The target was a tetratricopeptide repeat protein from Gammaproteobacteria.

Target sequence: MRTRINEAILLRKRGSHKESRQLLRTVLANSFYAASAHLNIAWSYDNEGKEQQAIEHYRLALKGPLSPNERFDALFGLASTYRSLGCYEDALDYFQQTITEFPSNLETQPFYAMCLYPFNLKMQVSISENYP

Starting minibinder sequence: MSKPEKLKEEAYEKYKEILKKKVSPEKAEEILDRFVFQLKKSIKNFGDEAIEEFKVLNKFLDKLQ

Backbone model:
Amino acid sequence: MRTRINEAILLRKRGSHKESRQLLRTVLANSFYAASAHLNIAWSYDNEGKEQQAIEHYRLALKGPLSPNERFDALFGLASTYRSLGCYEDALDYFQQTITEFPSNLETQPFYAMCLYPFNLKMQVSISENYP
Amino acid sequence: MSKPEKLKEEAYEKYKEILKKKVSPEKAEEILDRFVFQLKKSIKNFGDEAIEEFKVLNKFLDKLQ
């Protein structure tokens, strides 16, 4: 099963996304590897710009056993995909969870800051319209 | 080069310099690859609206330096 996941990663990196996902789907019946397979399916969809399908698989990955590195990747990937769709409330929630679970990680804070733009801009515009 | 692409390149260079001081070159490359991937998605999905996200990002990175 680990060998199939590794092969699917290579297929994804070559741009063979459909083949990568087909191979990963053969792993889903194994409860020990299913969550890792879902994570890699999500990355494949993300790389193709298929954000809704990626979200579904990130969520499925988070329901199963993941290593700490895989769990970070799933939370960060899910939050980042919501951000790329403009779903900033969902993105902030998952980035906050990522920061809570992985407080020393350097990667999350820049993207968390980016998600604050819509709330700060909306608040500033409203305040500006009320002040001369 | 478009305005959002210029802001992306600026953010990339800033973050690259920050990461050189904090993690190994291999880890920095991994982080930067995901970083660039996400900024490209913003440009693809939002076009010029990505400018405002990237302005906030660049200000945040300036404070980290």

All the structures and binding outcomes here were computed, and none has been tested by experiment.

## I31N

The predicted grip of the I31N variant on the target loosened relative to the starting design. Binder Ile31 had rested against target Glu107, and asparagine did too, but binder Tyr15 lost its hydrogen bond to the backbone of target Leu106. Perhaps the hydrophobic isoleucine helped hold the neighboring helix in place. The starting design remained the running best.

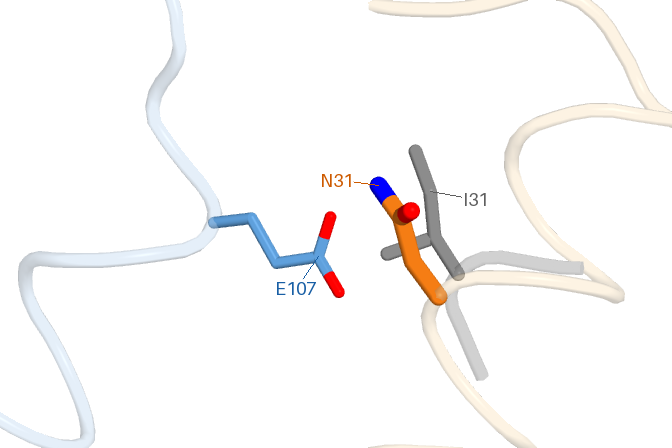
Here is I31N beside target Glu107, with the old side chain in gray, the new one in orange and the target in blue. Throughout, dashed lines are the polar contacts of just the one model drawn; the discussion ignores those that don't recur across predictions.

## I31K

Our calculations indicated that I31K strongly disfavored complex formation. Lysine formed a salt bridge with target Glu107, and binder Arg34 reached target Asp73 and Phe76. However, binder Tyr15 came away from target Leu106 and Pro110. Both polar replacements at position 31 had now disturbed Tyr15, suggesting that hydrophobic support mattered more here than charge pairing.

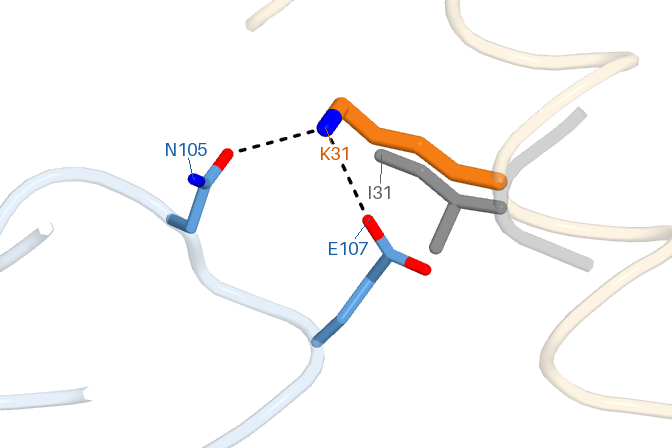
I31K is shown with target Asn105 and Glu107.

## Q38V

The Q38V variant lost a great deal of predicted affinity. Binder Gln38 had lain against target Ser80 and Phe111, with its backbone hydrogen-bonded to target Arg83. Valine kept only the Phe111 contact. Its nonpolar side chain branches close to the backbone, and may have seated the helix poorly on this partly polar surface.

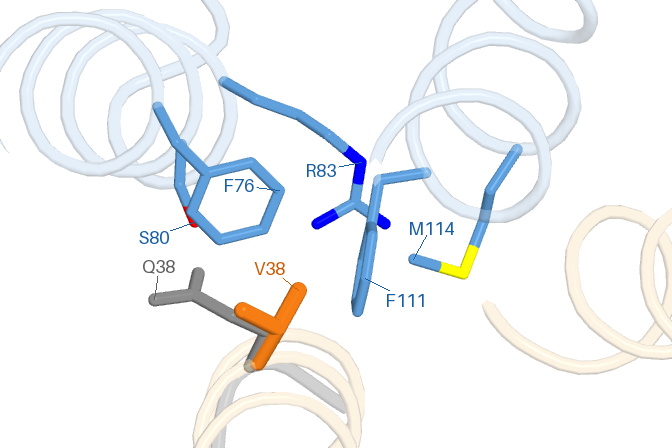
Q38V appears among target Phe76, Ser80, Arg83, Phe111 and Met114.

## L19M+N45H+F60L

The computed effect of L19M+N45H+F60L was much weaker binding. Binder Met19 made fuller contact with target Leu106 than leucine had. Binder His45 kept the hydrogen bond to target Glu51 but lost the one to the backbone of Ser84. And where binder Phe60 had covered target Gln109, Pro110 and Ala113, leucine only grazed Ala113. Either loss could have hurt, but the replacements came together, so we could not assign the blame.

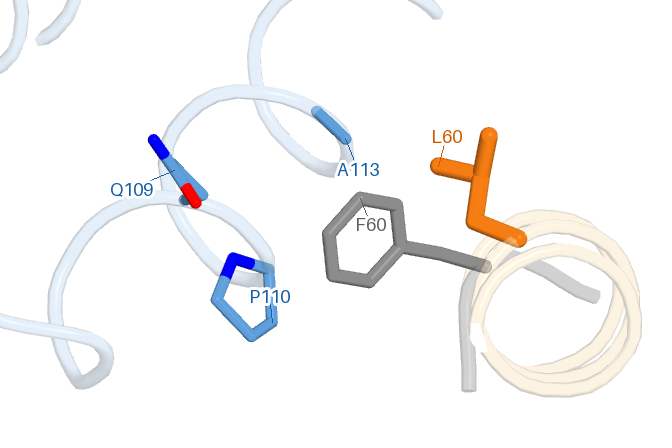
F60L is shown against target Gln109, Pro110 and Ala113.

## E53Y

Following E53Y, the binder was expected to bind far less tightly. Binder Glu53, on the third helix, had formed a salt bridge with target Arg83 and a hydrogen bond with Tyr88, while nestling against Met114 and Tyr117. The variant could not be placed reliably on the target, so its contacts were unknown. A bulky ring may simply not have fitted this polar network.

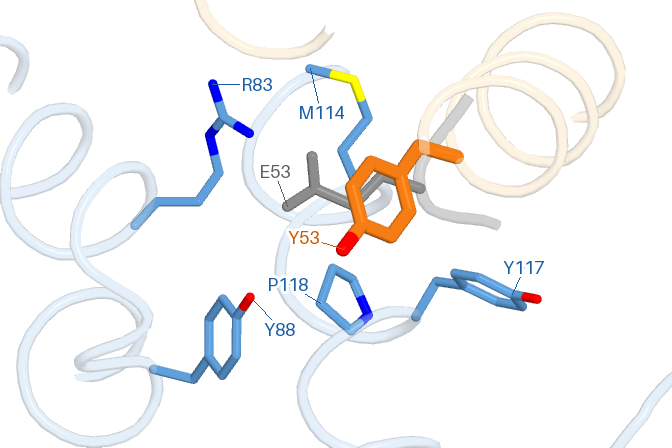
E53Y appears with target Arg83, Tyr88, Met114 and Tyr117.

## Q38N

The modeled grip of the Q38N variant tightened. Binder Asn38 gave up glutamine's packing against target Ser80, but kept the contact with Phe111 and the hydrogen bond from its own backbone to target Arg83. No new contact explained the gain. Taken with the valine result, it suggested that a compact side chain suited this spot, provided it was polar. This variant became the running best.

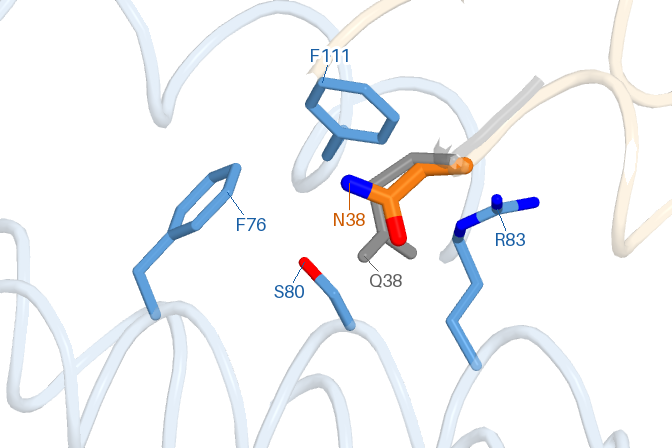
Q38N is shown among target Phe76, Ser80, Arg83 and Phe111.

## F46L

Our calculations indicated that F46L favored complex formation. Binder Phe46 had spread across target Ser84, Leu85 and Gly86, whereas leucine touched only Ser84. Nearby, though, binder Lys44 gained a hydrogen bond to the backbone of target Gly49, and binder Asn45 gained one to target Ser84. The smaller side chain plausibly let this end of the second helix settle better. F46L was carried forward with Q38N.

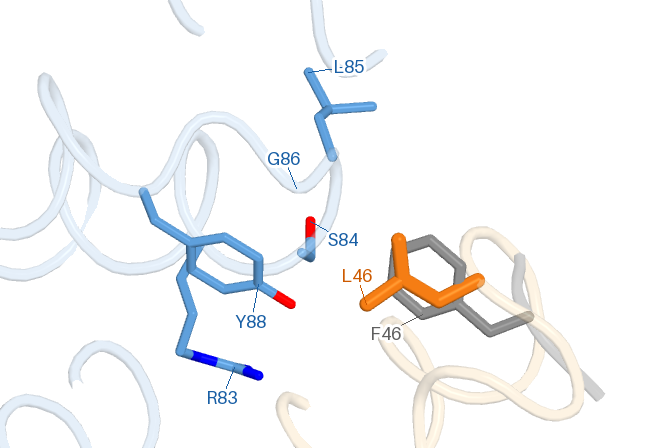
F46L appears beside target Ser84, Leu85 and Gly86.

## K59E

The K59E variant kept about the same predicted affinity. Neither lysine nor glutamate at this position on the binder's third helix made lasting contact with the target, which probably explains why reversing the charge mattered so little. The replacement was not kept.

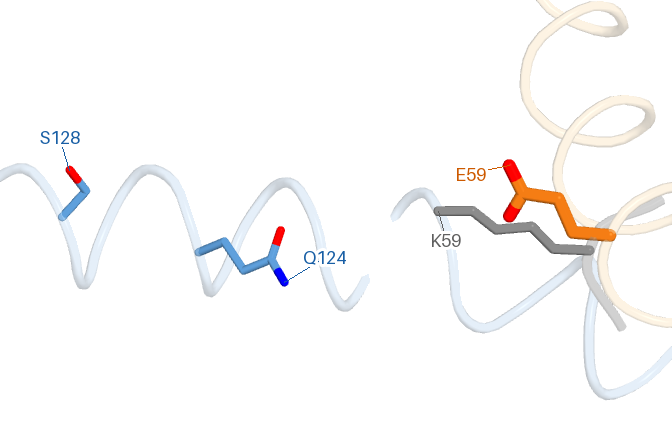
K59E is shown with target Gln124 and Ser128.

## E30K+E53Q+K63E

The predicted effect of E30K+E53Q+K63E was stronger binding. Binder Gln53 traded the salt bridge with target Arg83 for hydrogen bonds to that residue's side chain and backbone. It kept the hydrogen bond to target Tyr88 and the packing against Tyr88 and Met114, though it left Tyr117. Elsewhere, binder Arg34 gained a salt bridge with target Asp73 and contact with Phe76, and binder Asn38 hydrogen-bonded to target Ser80.

Binder positions 30 and 63 had no stable target contact before or after, but their charge reversals could have acted indirectly, so we could not credit glutamine alone. All three replacements entered the running best.

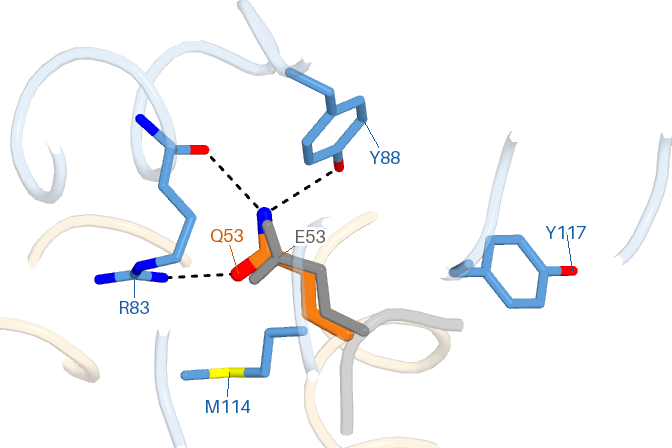
E53Q appears among target Arg83, Tyr88, Met114 and Tyr117.

## L46S

Following L46S, the binder was expected to bind less tightly. In the running best, binder Leu46 leaned on target Ser84 and Leu85, and serine held neither. Binder Lys44 and Asn45 also lost their respective hydrogen bonds to target Gly49 and Glu51. New bonds from binder Glu49 to target Tyr88 and Tyr117 apparently did not compensate. Position 46 seemed to prefer a medium-sized hydrophobic group, and leucine stayed.

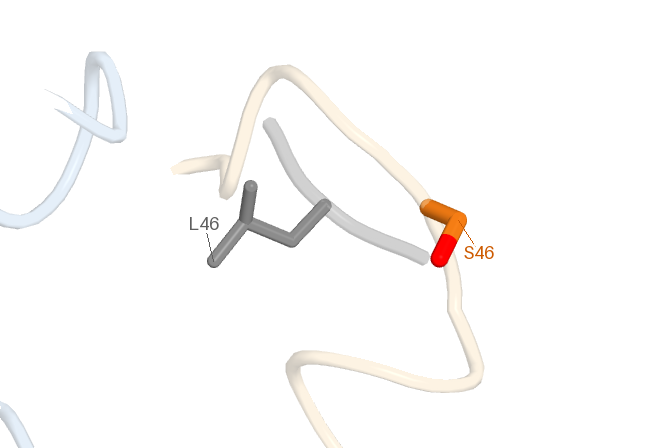
L46S is shown with the old binder laid onto the new pose and no target residue near enough to draw.

## L19R

The predicted grip of the L19R variant loosened sharply. Binder Leu19, on the first helix, had only brushed target Leu106, yet with arginine no dependable bound arrangement emerged. That faint contact did not explain so large a loss. One possibility was that a long, charged side chain upset the packing between the binder's own helices.

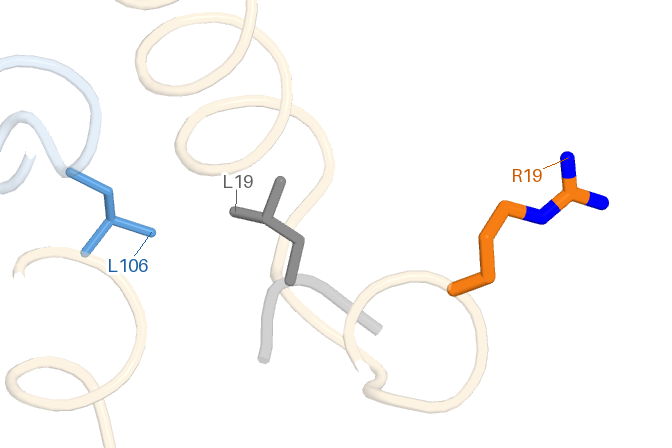
L19R appears near target Leu106, with the variant laid onto the earlier design's pose.

## E52R

Our calculations indicated that E52R was roughly neutral toward complex formation. Binder Glu52 had lain against target Tyr117, and arginine did the same. Both side chains have a hydrocarbon stretch that can rest on a ring, so this contact probably depended little on the sign of the charge. The running best kept glutamate.

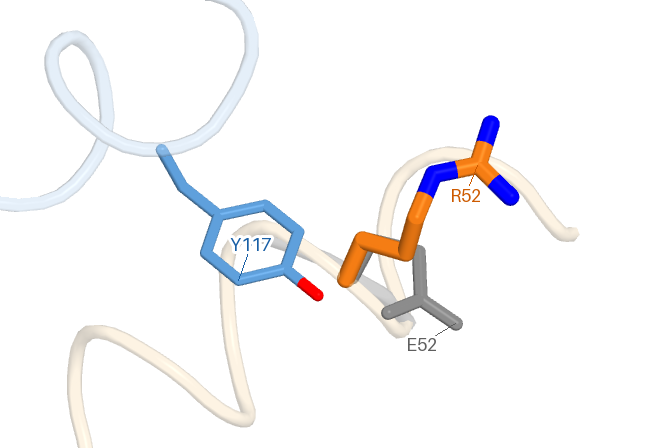
E52R is shown beside target Tyr117.

## F35V+K41M+L46F

The F35V+K41M+L46F variant suffered a large loss of predicted affinity. Binder Val35 still touched target Phe111, as phenylalanine had. Binder Lys41 had made a salt bridge with target Asp46 and a hydrogen bond with Thr81, but methionine found no lasting partner. Restoring binder Phe46 reversed an earlier gain, and the hydrogen bonds from binder Lys44 and Asn45 that had arrived with leucine disappeared. Any of these replacements could have contributed.

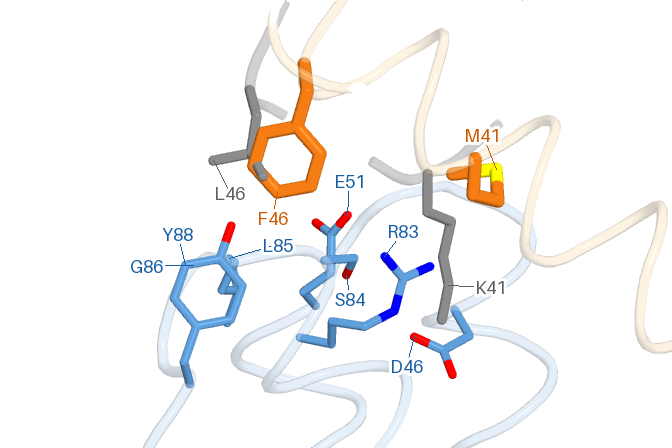
L46F and K41M appear with target Asp46, Glu51, Ser84, Leu85 and Gly86.

## Q53I

The computed effect of Q53I was much weaker binding. Binder Ile53 preserved glutamine's packing against target Tyr88 and Met114, but its side chain could not hydrogen-bond to Arg83 or Tyr88. The bonds from binder Asn38 to target Ser80 and from binder Asn45 to target Ser84 went as well. Together with the tyrosine result, this suggested that position 53 needed a flexible side chain with a well-placed polar tip.

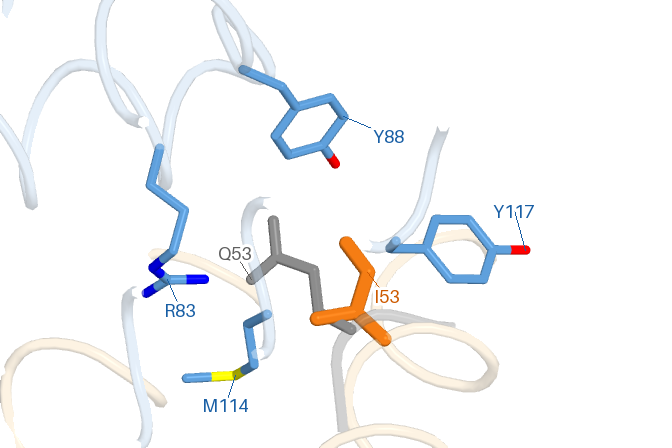
Q53I is shown among target Arg83, Tyr88, Met114 and Tyr117.

## R34Q+K44E+L57E

Following R34Q+K44E+L57E, the binder was predicted to bind far less tightly. Binder Arg34 had paired with target Asp73 and Glu107, binder Lys44 had paired with target Glu51, and binder Leu57 had sat against target Pro110 and Met114. The variant gave no trustworthy complex to inspect. Removing a positive charge, bringing like charges together and charging a hydrophobic contact were all plausible costs, but we could not separate them.

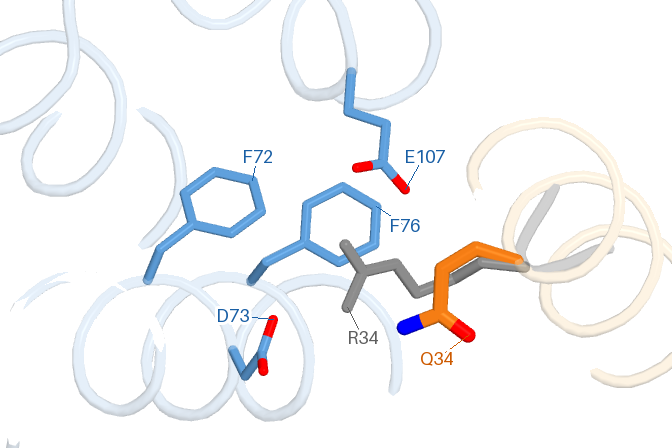
R34Q appears with target Phe72, Asp73, Phe76 and Glu107, with the variant laid onto the earlier design's pose.

## F37W+E52Q+F54L

The modeled grip of the F37W+E52Q+F54L variant loosened. Binder Trp37 kept the contacts with target Asp46 and Asn47, and binder Gln52 stayed against target Tyr117. Binder Leu54, however, no longer reached target Met114 as phenylalanine had, and binder Lys44 lost its bond to target Gly49. Poorer coverage of the methionine was a reasonable suspect, although F54L was never tried alone.

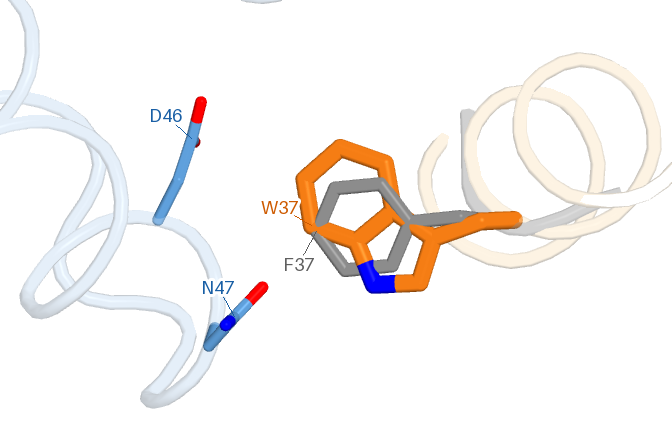
F37W is shown beside target Asp46 and Asn47.

## K41Q

The K41Q variant roughly kept its predicted affinity. Binder Gln41 gave up lysine's salt bridge with target Asp46 and hydrogen bond with Thr81, but hydrogen-bonded to target Asp46 and Glu51 and stayed against Ser84. A neutral donor could apparently stand in for the positive charge, an option methionine had lacked. The running best retained lysine.

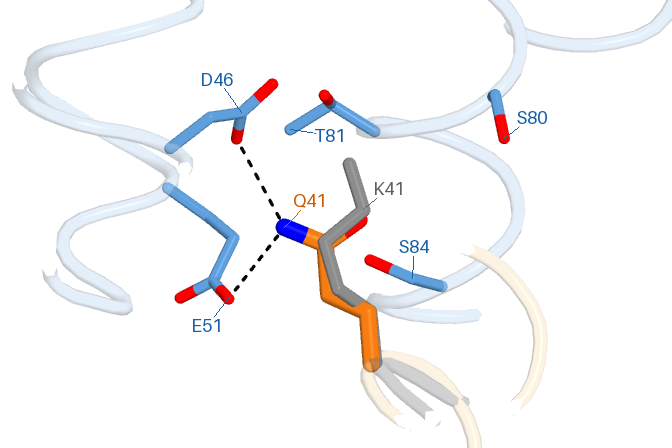
K41Q appears among target Asp46, Glu51, Ser80, Thr81 and Ser84.

## N45S

The expected effect of N45S was weaker binding. Binder Asn45 had hydrogen-bonded to target Glu51 and Ser84 and rested against Leu85, whereas serine only skimmed Glu51 and Ser84. Next door, binder Lys44 lost its hydrogen bond to target Gly49 and its salt bridge with Glu51. Although polar, serine was probably too short to hold this network together, and asparagine stayed.

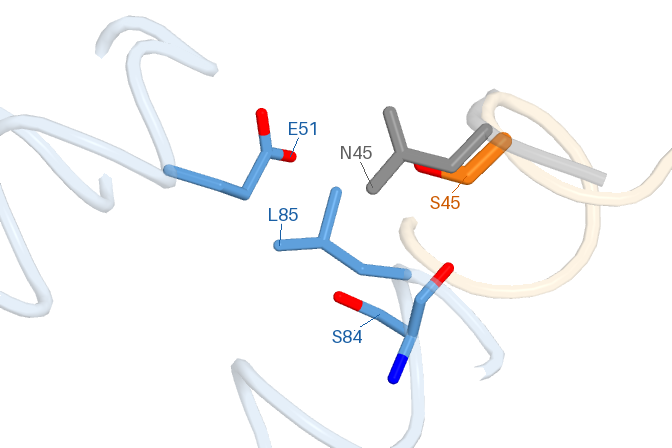
N45S is shown with target Glu51, Ser84 and Leu85.

## What this target wanted

The best design overall carried E30K+Q38N+F46L+E53Q+K63E. It was predicted to bind far better than the starting design, and its interface was modeled with confidence.

Final sequence: MSKPEKLKEEAYEKYKEILKKKVSPEKAEKILDRFVFNLKKSIKNLGDEAIEQFKVLNKFLDELQ

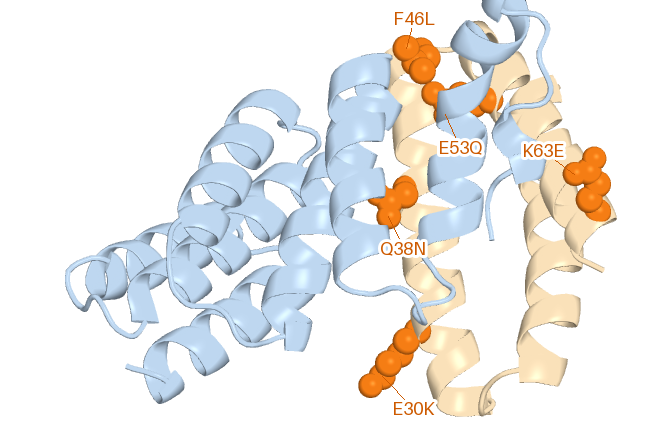
The whole final complex is shown with the target in pale blue, the binder in pale orange and the side chains that differ from the start as orange spheres.

So what did the predictions favor? Along the binder's second helix, they favored positive charges and hydrogen-bond donors facing the target's acidic residues. Binder Arg34 met target Asp73 and Glu107, lysine or glutamine at 41 met target Asp46, and binder Lys44 and Asn45 met target Glu51. Around target Arg83, they favored a compact asparagine at binder position 38 and a flexible polar residue at 53, where glutamine belonged to the best combination.

Hydrophobic contacts complemented that network. Leucine suited binder position 46 better than phenylalanine or serine, and isoleucine suited 31 better than either polar replacement. The best design also kept binder Tyr15, Phe35, Leu39, Phe54, Leu57 and Phe60 over the target patch formed by Pro110, Phe111, Ala113 and Met114, although no variant isolated their individual contributions.

The predictions argued against valine at binder position 38, tyrosine or isoleucine at 53, serine at 45 or 46, and positive charges at 19 or 31, while charge reversals at 52 and 59 made little difference. Above all, they favored side chains that fitted their own site while leaving their neighbors' hydrogen bonds intact.